The target is a bacterial protein containing a DUF2750 domain, and the sequence shown may be just one domain of it. Its binding site combines an exposed strand, the loops nearby and a helical face.

Target sequence: MDKGFESSPEFKAMIKKSARDRYIYSVKRIADWEEAWSLKLNDGFVTTSDKEGNLSMPIWPFKEYAMKCIGDEWEDCKTQKIHLNTLLEEILTNLSEEGTYVVVFKVPEDPEFARVSADDFKNNLLYECS

Starting minibinder, 77 residues: MKRKDIEKFKKAVQAAAEELEELGKPDFILDTVKNLDMTAEEFYESALERLEIQLLKKGMSEEQIEKVKEAFKKALQ

Backbone model:
Amino acid sequence: MDKGFESSPEFKAMIKKSARDRYIYSVKRIADWEEAWSLKLNDGFVTTSDKEGNLSMPIWPFKEYAMKCIGDEWEDCKTQKIHLNTLLEEILTNLSEEGTYVVVFKVPEDPEFARVSADDFKNNLLYECS
Amino acid sequence: MKRKDIEKFKKAVQAAAEELEELGKPDFILDTVKNLDMTAEEFYESALERLEIQLLKKGMSEEQIEKVKEAFKKALQ
Repeated sequence: MDKGFESSPEFKAMIKKSARDRYIYSVKRIADWEEAWSLKLNDGFVTTSDKEGNLSMPIWPFKEYAMKCIGDEWEDCKTQKIHLNTLLEEILTNLSEEGTYVVVFKVPEDPEFARVSADDFKNNLLYECS
Repeated sequence: MKRKDIEKFKKAVQAAAEELEELGKPDFILDTVKNLDMTAEEFYESALERLEIQLLKKGMSEEQIEKVKEAFKKALQ
């Protein structure tokens, strides 16, 4: 009987963890599975801007976590898998050149989240892969 | 896009956020769509469209939405 990851103890525990714990978990899981997840709308990745205009791209370690963030605001979005080498070589490089941040493992209705520079995120992933 | 394009976007968002603060809507987050092949103009037009959609969902009037959009557009000039 397939219970799905959303029903698992891991999923239920992690959505209640601190932003720091979710970040550490995410780096380890992305490195281990060699993939990450984000959201697409039409032909582009979703980014968010705070009131100061700072752009961030959201990243999750598993599809199901990203799916939890598809709500009324993002109802037309789809999850998008990103292979680790594409993340490291193309996406994070471009974000760093723009000065765009990464938001890692955001959960709905939790005001606490990890926002890091693309360079820091890339370095943390590379360290975990070594 | 280049860093200069993003800095211009920042000014536009700040202008919109200031207008929203005056209208009593201080908690502003704008969702945008971006990809590697998108020109700055395409990005700005997409952002403006997203802004309008989000403000409509907040129940803002056409007049209020237009004020916010004009602040955004003016800052891009």

The binder pairs its own strand with target residues Phe45 to Ser49, while its first helix lies along the target's Lys51 to Leu55 and reaches Glu98. Every structure and change in binding described here comes from computation, with none observed in an experiment. Each variant is compared with the baseline, the best design so far.

What happens with valine in place of Ile6, in the binder's first helix, and phenylalanine in place of Lys34, on its strand? Predicted binding is essentially unchanged, so the baseline stays. Valine rests against target Glu98 as isoleucine did. Phe34 keeps its backbone pairing but trades a salt bridge to Glu98 for packing against target Phe45, Met57 and Leu95. Gains and losses may cancel.

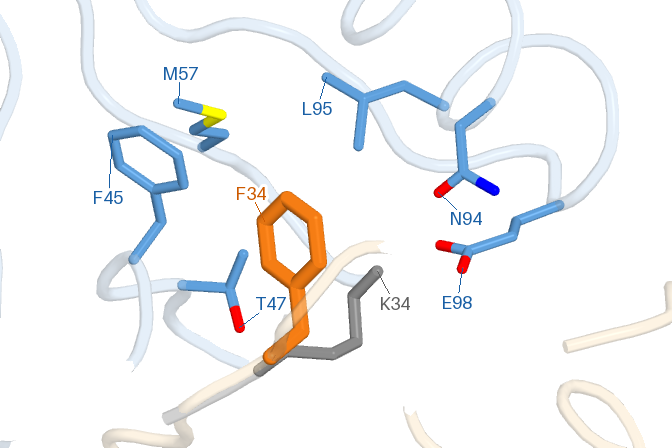
Phenylalanine in place of Lys34 near target Phe45, Leu95 and Glu98, with the old side chain gray, the new one orange and target residues blue. Only one of the repeated predictions is pictured each time, with dashes for its possible hydrogen bonds; some don't hold up in repeat predictions, and the text doesn't count them.

How does the binder fare with threonine in place of Val13 in the first helix, serine in place of Leu30 on the strand, and valine in place of Arg50 in the second helix? Binding is predicted to be severely impaired, and no reliable complex emerges. Val13 had packed against target Lys51 and Gly53, Leu30 had paired with Ser49, and Arg50 had touched Leu41. Polar replacements may weaken the hydrophobic support for this face.

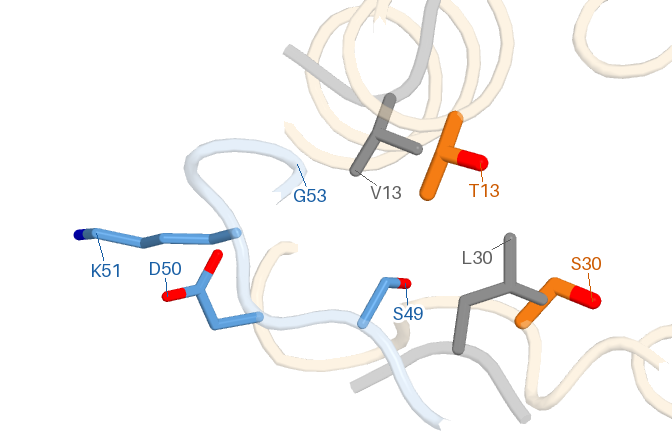
Threonine in place of Val13 and serine in place of Leu30, with target Ser49, Lys51 and Gly53.

What about glutamine in place of Phe28, in the loop before the strand, and lysine in place of Arg50? The pair is predicted to impair binding greatly, and the binder's placement becomes uncertain. The ring that lay against target Lys51 is gone, and keeping a positive charge at position 50 does not rescue the design.

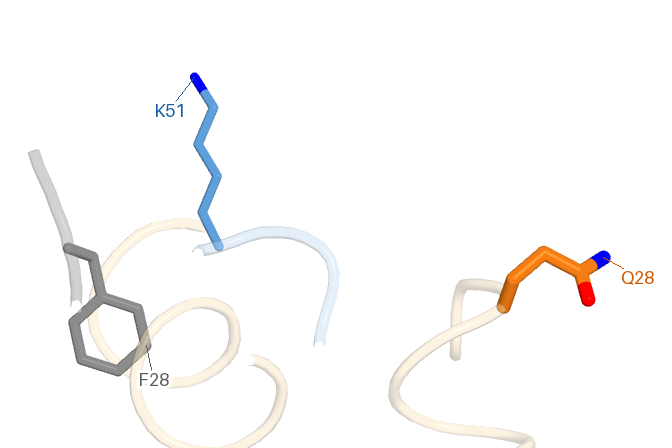
Glutamine in place of Phe28 beside target Lys51, with the variant overlaid on the earlier pose.

Suppose we put isoleucine in place of Phe28, alanine in place of Leu30 and glutamate in place of Arg50? Again a large impairment is predicted, with no trustworthy arrangement. Two hydrophobic side chains shrink, and a negative charge enters near an acidic part of the target. Each variant without Arg50 carries other mutations, so its own importance remains unsettled.

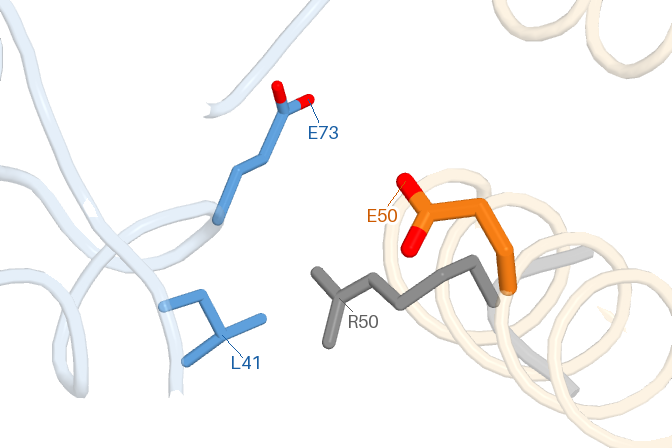
Glutamate in place of Arg50 near target Leu41 and Glu73, with the variant overlaid on the earlier pose.

What comes of lysine in place of Ile29, just before the strand, with phenylalanine in place of Lys34? This variant is predicted to improve binding and becomes the baseline. Isoleucine only grazed the target, whereas Lys29 packs against Thr48 and forms a salt bridge with Glu73, despite the like charge of target Lys106 nearby. Phe34 finds the same hydrophobic patch as before. Its earlier neutral showing points toward Lys29, though neither mutation is tested alone.

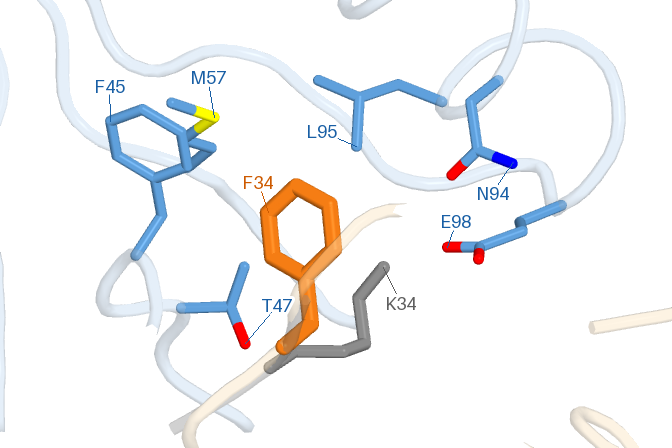
Phenylalanine in place of Lys34, among target Phe45, Thr47, Met57 and Leu95.

How about tryptophan in place of Phe28 and tyrosine in place of Asn35, in the loops flanking the strand? Predicted binding is sharply impaired. Tyr35 gains a hydrogen bond to the backbone of target Asn42, but Trp28 scarcely reaches Lys51 and leaves Asp50, both of which Phe28 packed against. Binder Phe34 and Leu36 also lose contacts with the target helix, suggesting that the bulkier residues unseat the binder.

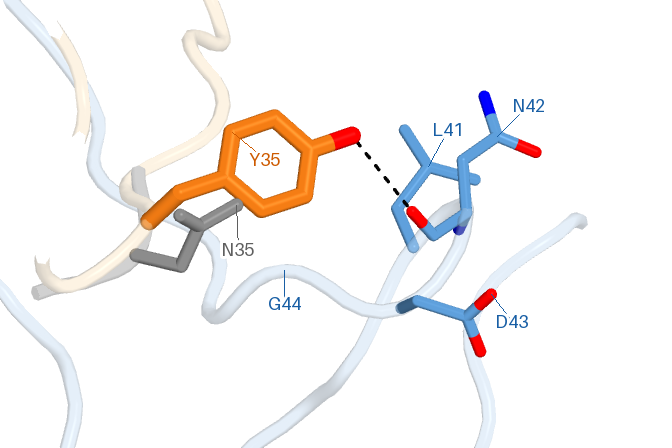
Tyrosine in place of Asn35, beside target Asn42, Asp43 and Gly44.

What if the strand carries glutamine in place of Leu30 and methionine in place of both Val33 and Phe34? These mutations are predicted to impair binding heavily, leaving no dependable docking. Val33 had packed against target Leu41 and Gly44, while the other two paired with the target's backbone. Valine and phenylalanine suit strands, so the flexible replacements may hold this edge less firmly.

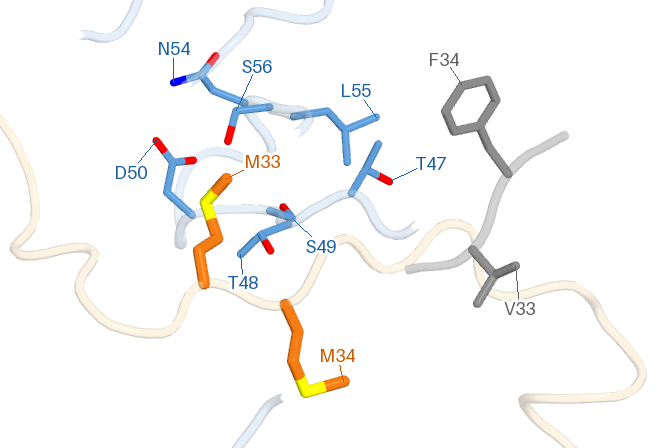
Methionine in place of Val33 and Phe34, overlaid on the earlier pose, with target Thr47, Ser49 and Leu55.

And glutamine in place of Met1, at the binder's tip, with isoleucine in place of both Leu30 and Asp31 on the strand? The prediction is impaired binding. Position 1 makes little contact either way, and Ile30 still pairs with target Ser49. Ile31 packs against target Thr48 and Trp74 but cannot accept their hydrogen bonds as aspartate did, a plausible cost even though it relieves a like-charge approach to Glu73.

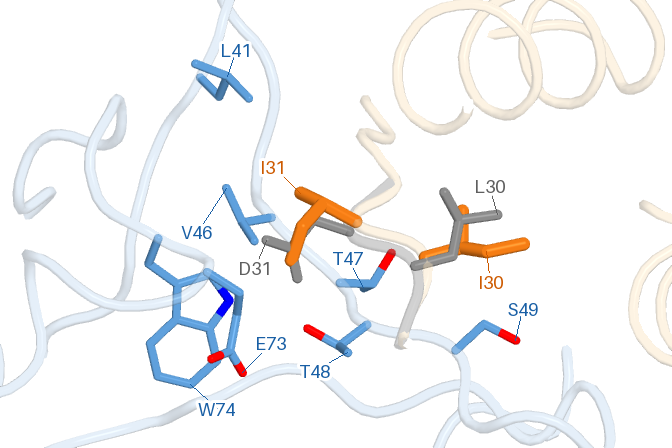
Isoleucine in place of Leu30 and Asp31, near target Thr48, Ser49, Glu73 and Trp74.

What follows from phenylalanine in place of both Gln14, in the first helix, and Leu36, just past the strand? Binding is predicted to suffer badly. Phe36 adds target Ile91 to leucine's contacts with Glu90 and Asn94. Phe14, however, gives up glutamine's packing and hydrogen bond with target Glu52, an acidic neighbor that probably prefers a polar partner.

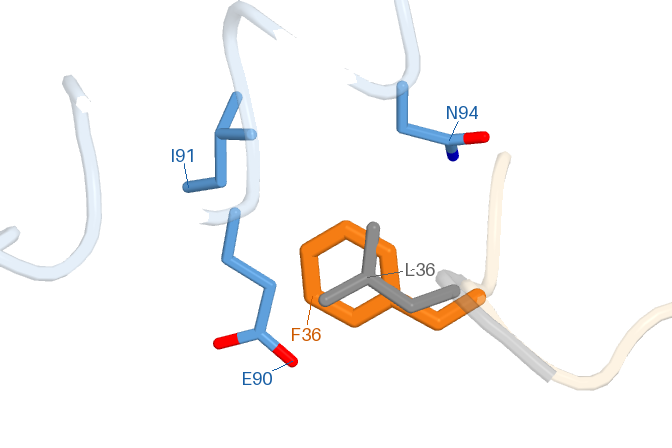
Phenylalanine in place of Leu36, beside target Glu90, Ile91 and Asn94.

What does arginine do in place of Lys8 and Gln14 in the first helix, and of Lys29 in the loop? Together they are predicted to improve binding, and all three enter the baseline. Position 8 has no lasting contact either way. Arg14 exchanges a hydrogen bond to target Glu52's backbone for a salt bridge with its side chain. Arg29 keeps the bridge to Glu73 and also packs against Trp74, as suits its broad, flat charged group.

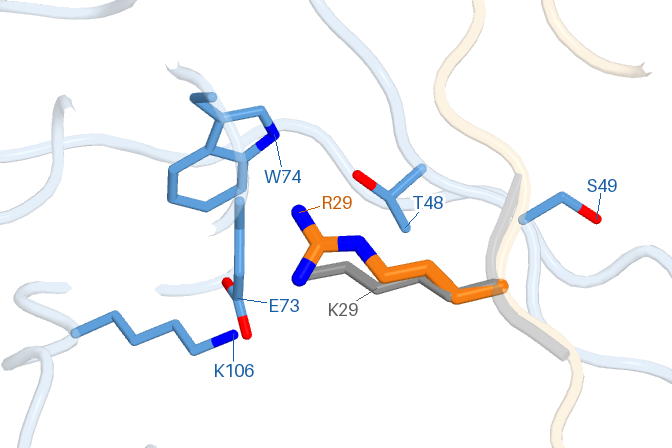
Arginine in place of Lys29, with target Thr48, Glu73, Trp74 and Lys106.

Where do we land with tyrosine in place of Lys10, in the first helix, and glutamine in place of Asp31? A large impairment of binding is predicted. Tyr10 touches target Gly53 as lysine did. Gln31 bonds to the backbone of target Glu73 but loses the hydrogen bonds to Thr48 and Trp74, which may require aspartate's short reach. Binder Met1 and Arg3 also lose contacts with target Glu98.

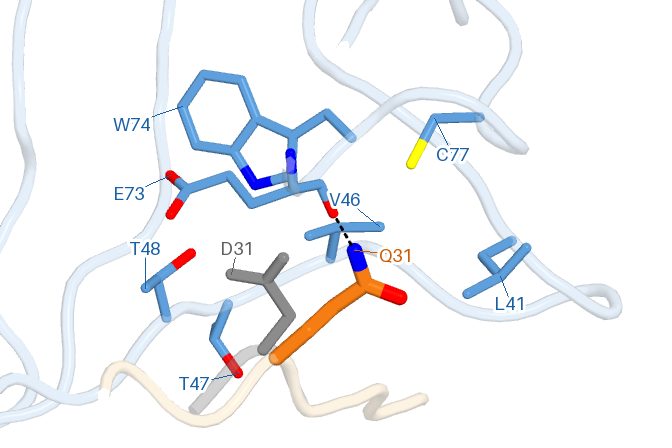
Glutamine in place of Asp31, near target Thr48, Glu73 and Trp74.

What of isoleucine in place of Arg29, lysine in place of Phe34 and phenylalanine in place of Leu36? This combination is predicted to impair binding. Lys34 regains its salt bridge to target Glu98, and Phe36 takes over the patch at Phe45 and Leu95. Ile29 abandons target Glu73 and Trp74, a loss those contacts apparently cannot repay.

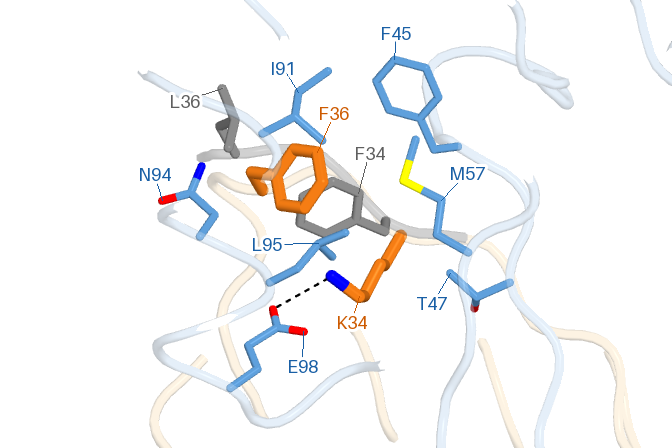
Lysine in place of Phe34 and phenylalanine in place of Leu36, with target Phe45, Leu95 and Glu98.

How do lysine in place of Met1, asparagine in place of Arg3 at the start of the first helix, and lysine in place of Arg29 fare? They are predicted to impair binding severely. Lys1 loses the backbone hydrogen bond to target Glu98, and Asn3 lacks arginine's bonds to the backbone of Ser96 and Glu97. Lys29 keeps Glu73 but leaves Trp74. Since an earlier baseline tolerated Lys29, the loosened tip is a likely contributor.

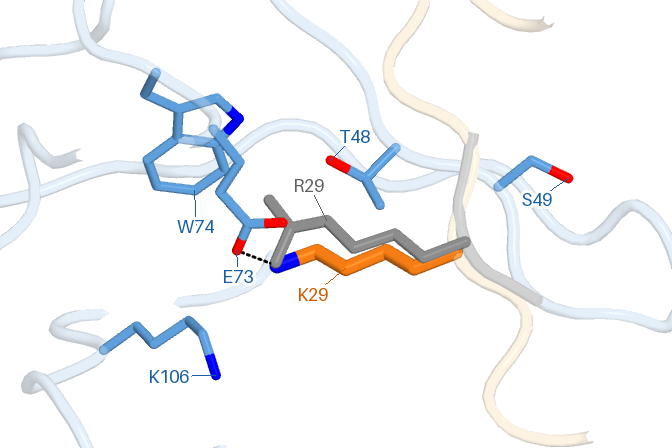
Lysine in place of Arg29, near target Thr48, Glu73 and Trp74.

What if the first helix has serine in place of Ile6 and methionine in place of Val13? Predicted binding is impaired. Ser6 replaces packing against target Glu98 with a hydrogen bond to its backbone. Met13 keeps target Gly53 but loses Lys51, and binder Arg3 and Arg14 shed contacts too, perhaps because the helix sits differently.

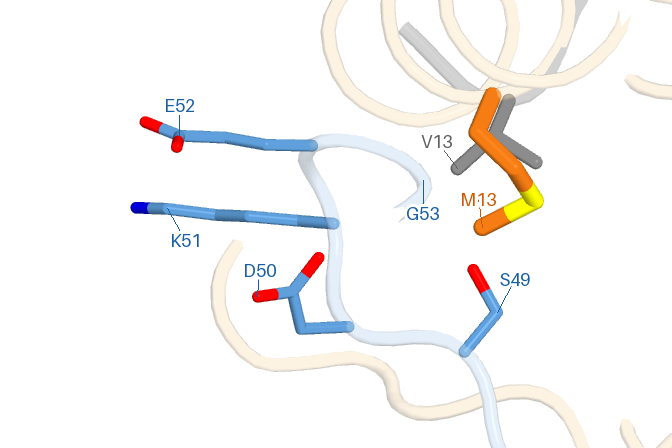
Methionine in place of Val13, beside target Lys51, Glu52 and Gly53.

Now, what about alanine in place of Arg29, isoleucine in place of Leu30 and phenylalanine in place of Asp31? The predicted impairment is large. All three merely brush the target. The salt bridge to its Glu73, the backbone pairing with Ser49 and the hydrogen bonds to Thr48 and Trp74 disappear, suggesting that this polar region needs polar partners.

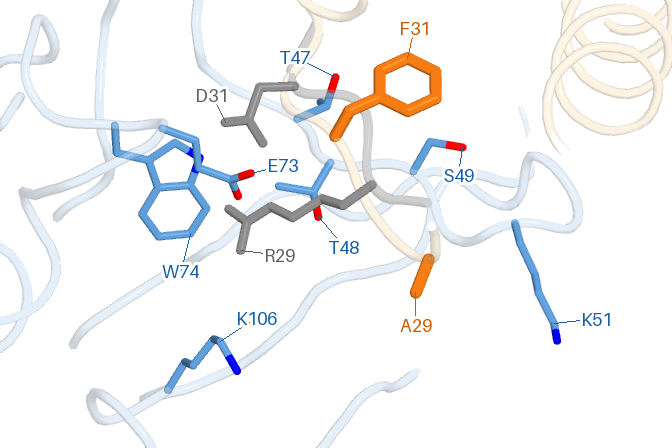
Alanine in place of Arg29 and phenylalanine in place of Asp31, with target Thr48, Glu73 and Trp74.

What results from valine in place of Ile6 and tyrosine in place of Lys25, in the loop after the first helix? The pair is predicted to improve binding and joins the baseline. The mutated residues' contacts do not explain why: Val6 still packs against target Glu98, and position 25 makes no stable contact before or after. The effect may be indirect, as binder Asn35 gains a hydrogen bond to target Asp43's backbone and binder Arg50 a salt bridge to Asp76.

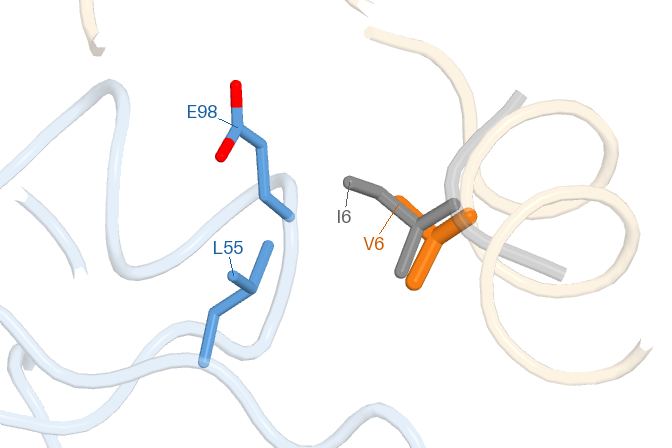
Valine in place of Ile6, near target Leu55 and Glu98.

How about glutamate in place of Arg3 and phenylalanine in place of Leu30? Binding is predicted to be impaired. Glu3 loses the hydrogen bond to target Glu97's backbone and brings negative charge toward an acidic helix. Phe30 retains the pairing with Ser49 and packs against it, but neighboring Phe28 lets go of target Asp50 and Lys51.

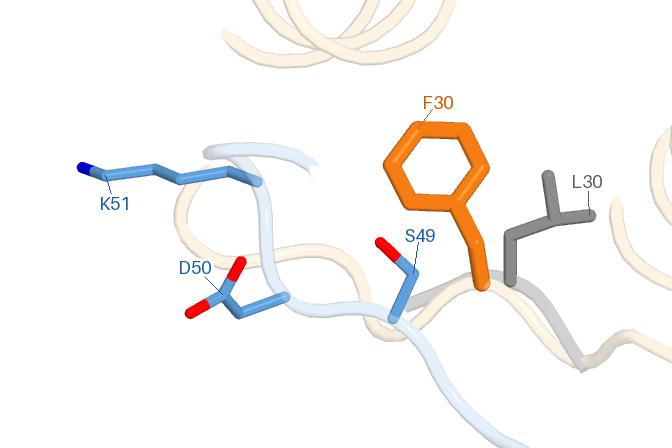
Phenylalanine in place of Leu30, with target Ser49, Asp50 and Lys51.

What happens with alanine in place of Val13 and histidine in place of Arg29? Predicted binding falls steeply. Alanine seems too small to maintain valine's packing against target Lys51 and Gly53. Histidine, shorter than arginine and mostly uncharged, settles against target Asp50 and leaves Glu73 and Trp74.

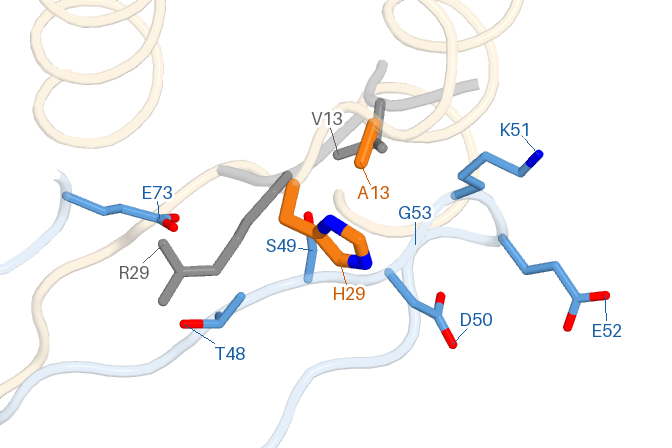
Alanine in place of Val13 and histidine in place of Arg29, near target Asp50, Lys51, Gly53 and Glu73.

And valine in place of Arg29, with leucine in place of Lys57 in the binder's second helix? This variant is predicted to impair binding greatly. Val29 loses the salt bridge to target Glu73, and Leu57 loses those to Glu75 and Asp76. The target's acidic loop is thus stripped of positive partners, a likely reason for the drop.

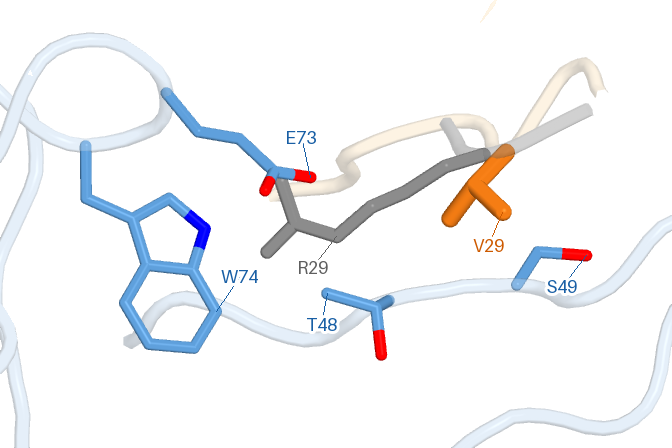
Valine in place of Arg29, near target Thr48, Glu73 and Trp74.

The best design overall carries Val6, Arg8, Arg14, Tyr25, Arg29 and Phe34. It is predicted to bind far better than the starting design, with a confidently modelled interface.

Final sequence: MKRKDVERFKKAVRAAAEELEELGYPDFRLDTVFNLDMTAEEFYESALERLEIQLLKKGMSEEQIEKVKEAFKKALQ

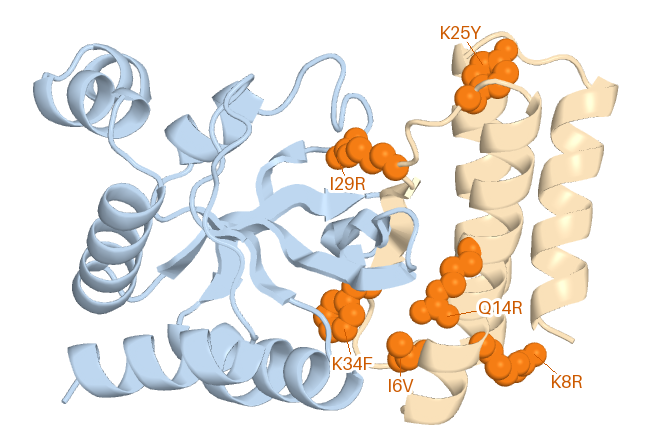
The final complex, with the target pale blue, the binder pale orange and the side chains that differ from the start as orange spheres.

What, then, does this target want? The predictions favor a binder strand paired with target Phe45, Thr47 and Ser49, carrying Leu30, Thr32, Val33 and Phe34, whose ring packs against the target's Phe45 and Leu95. They favor positive side chains at binder positions 29, 50 and 57, facing the acidic loop from Glu73 to Asp76, and a short hydrogen-bond acceptor, Asp31, for target Thr48 and Trp74. Around target Lys51 to Gly53, they favor Phe28, a compact Val13 and a long polar residue such as Arg14, while Met1 and Arg3 hold the binder's tip against target Glu97 and Glu98.

Because the mutations came in groups, these preferences are inferences. On that evidence, avoid removing the charge at position 29, replacing Asp31 or Arg3, or changing the size of residues 13, 28 and 30. New contacts are rarely predicted to pay when they come at the expense of these.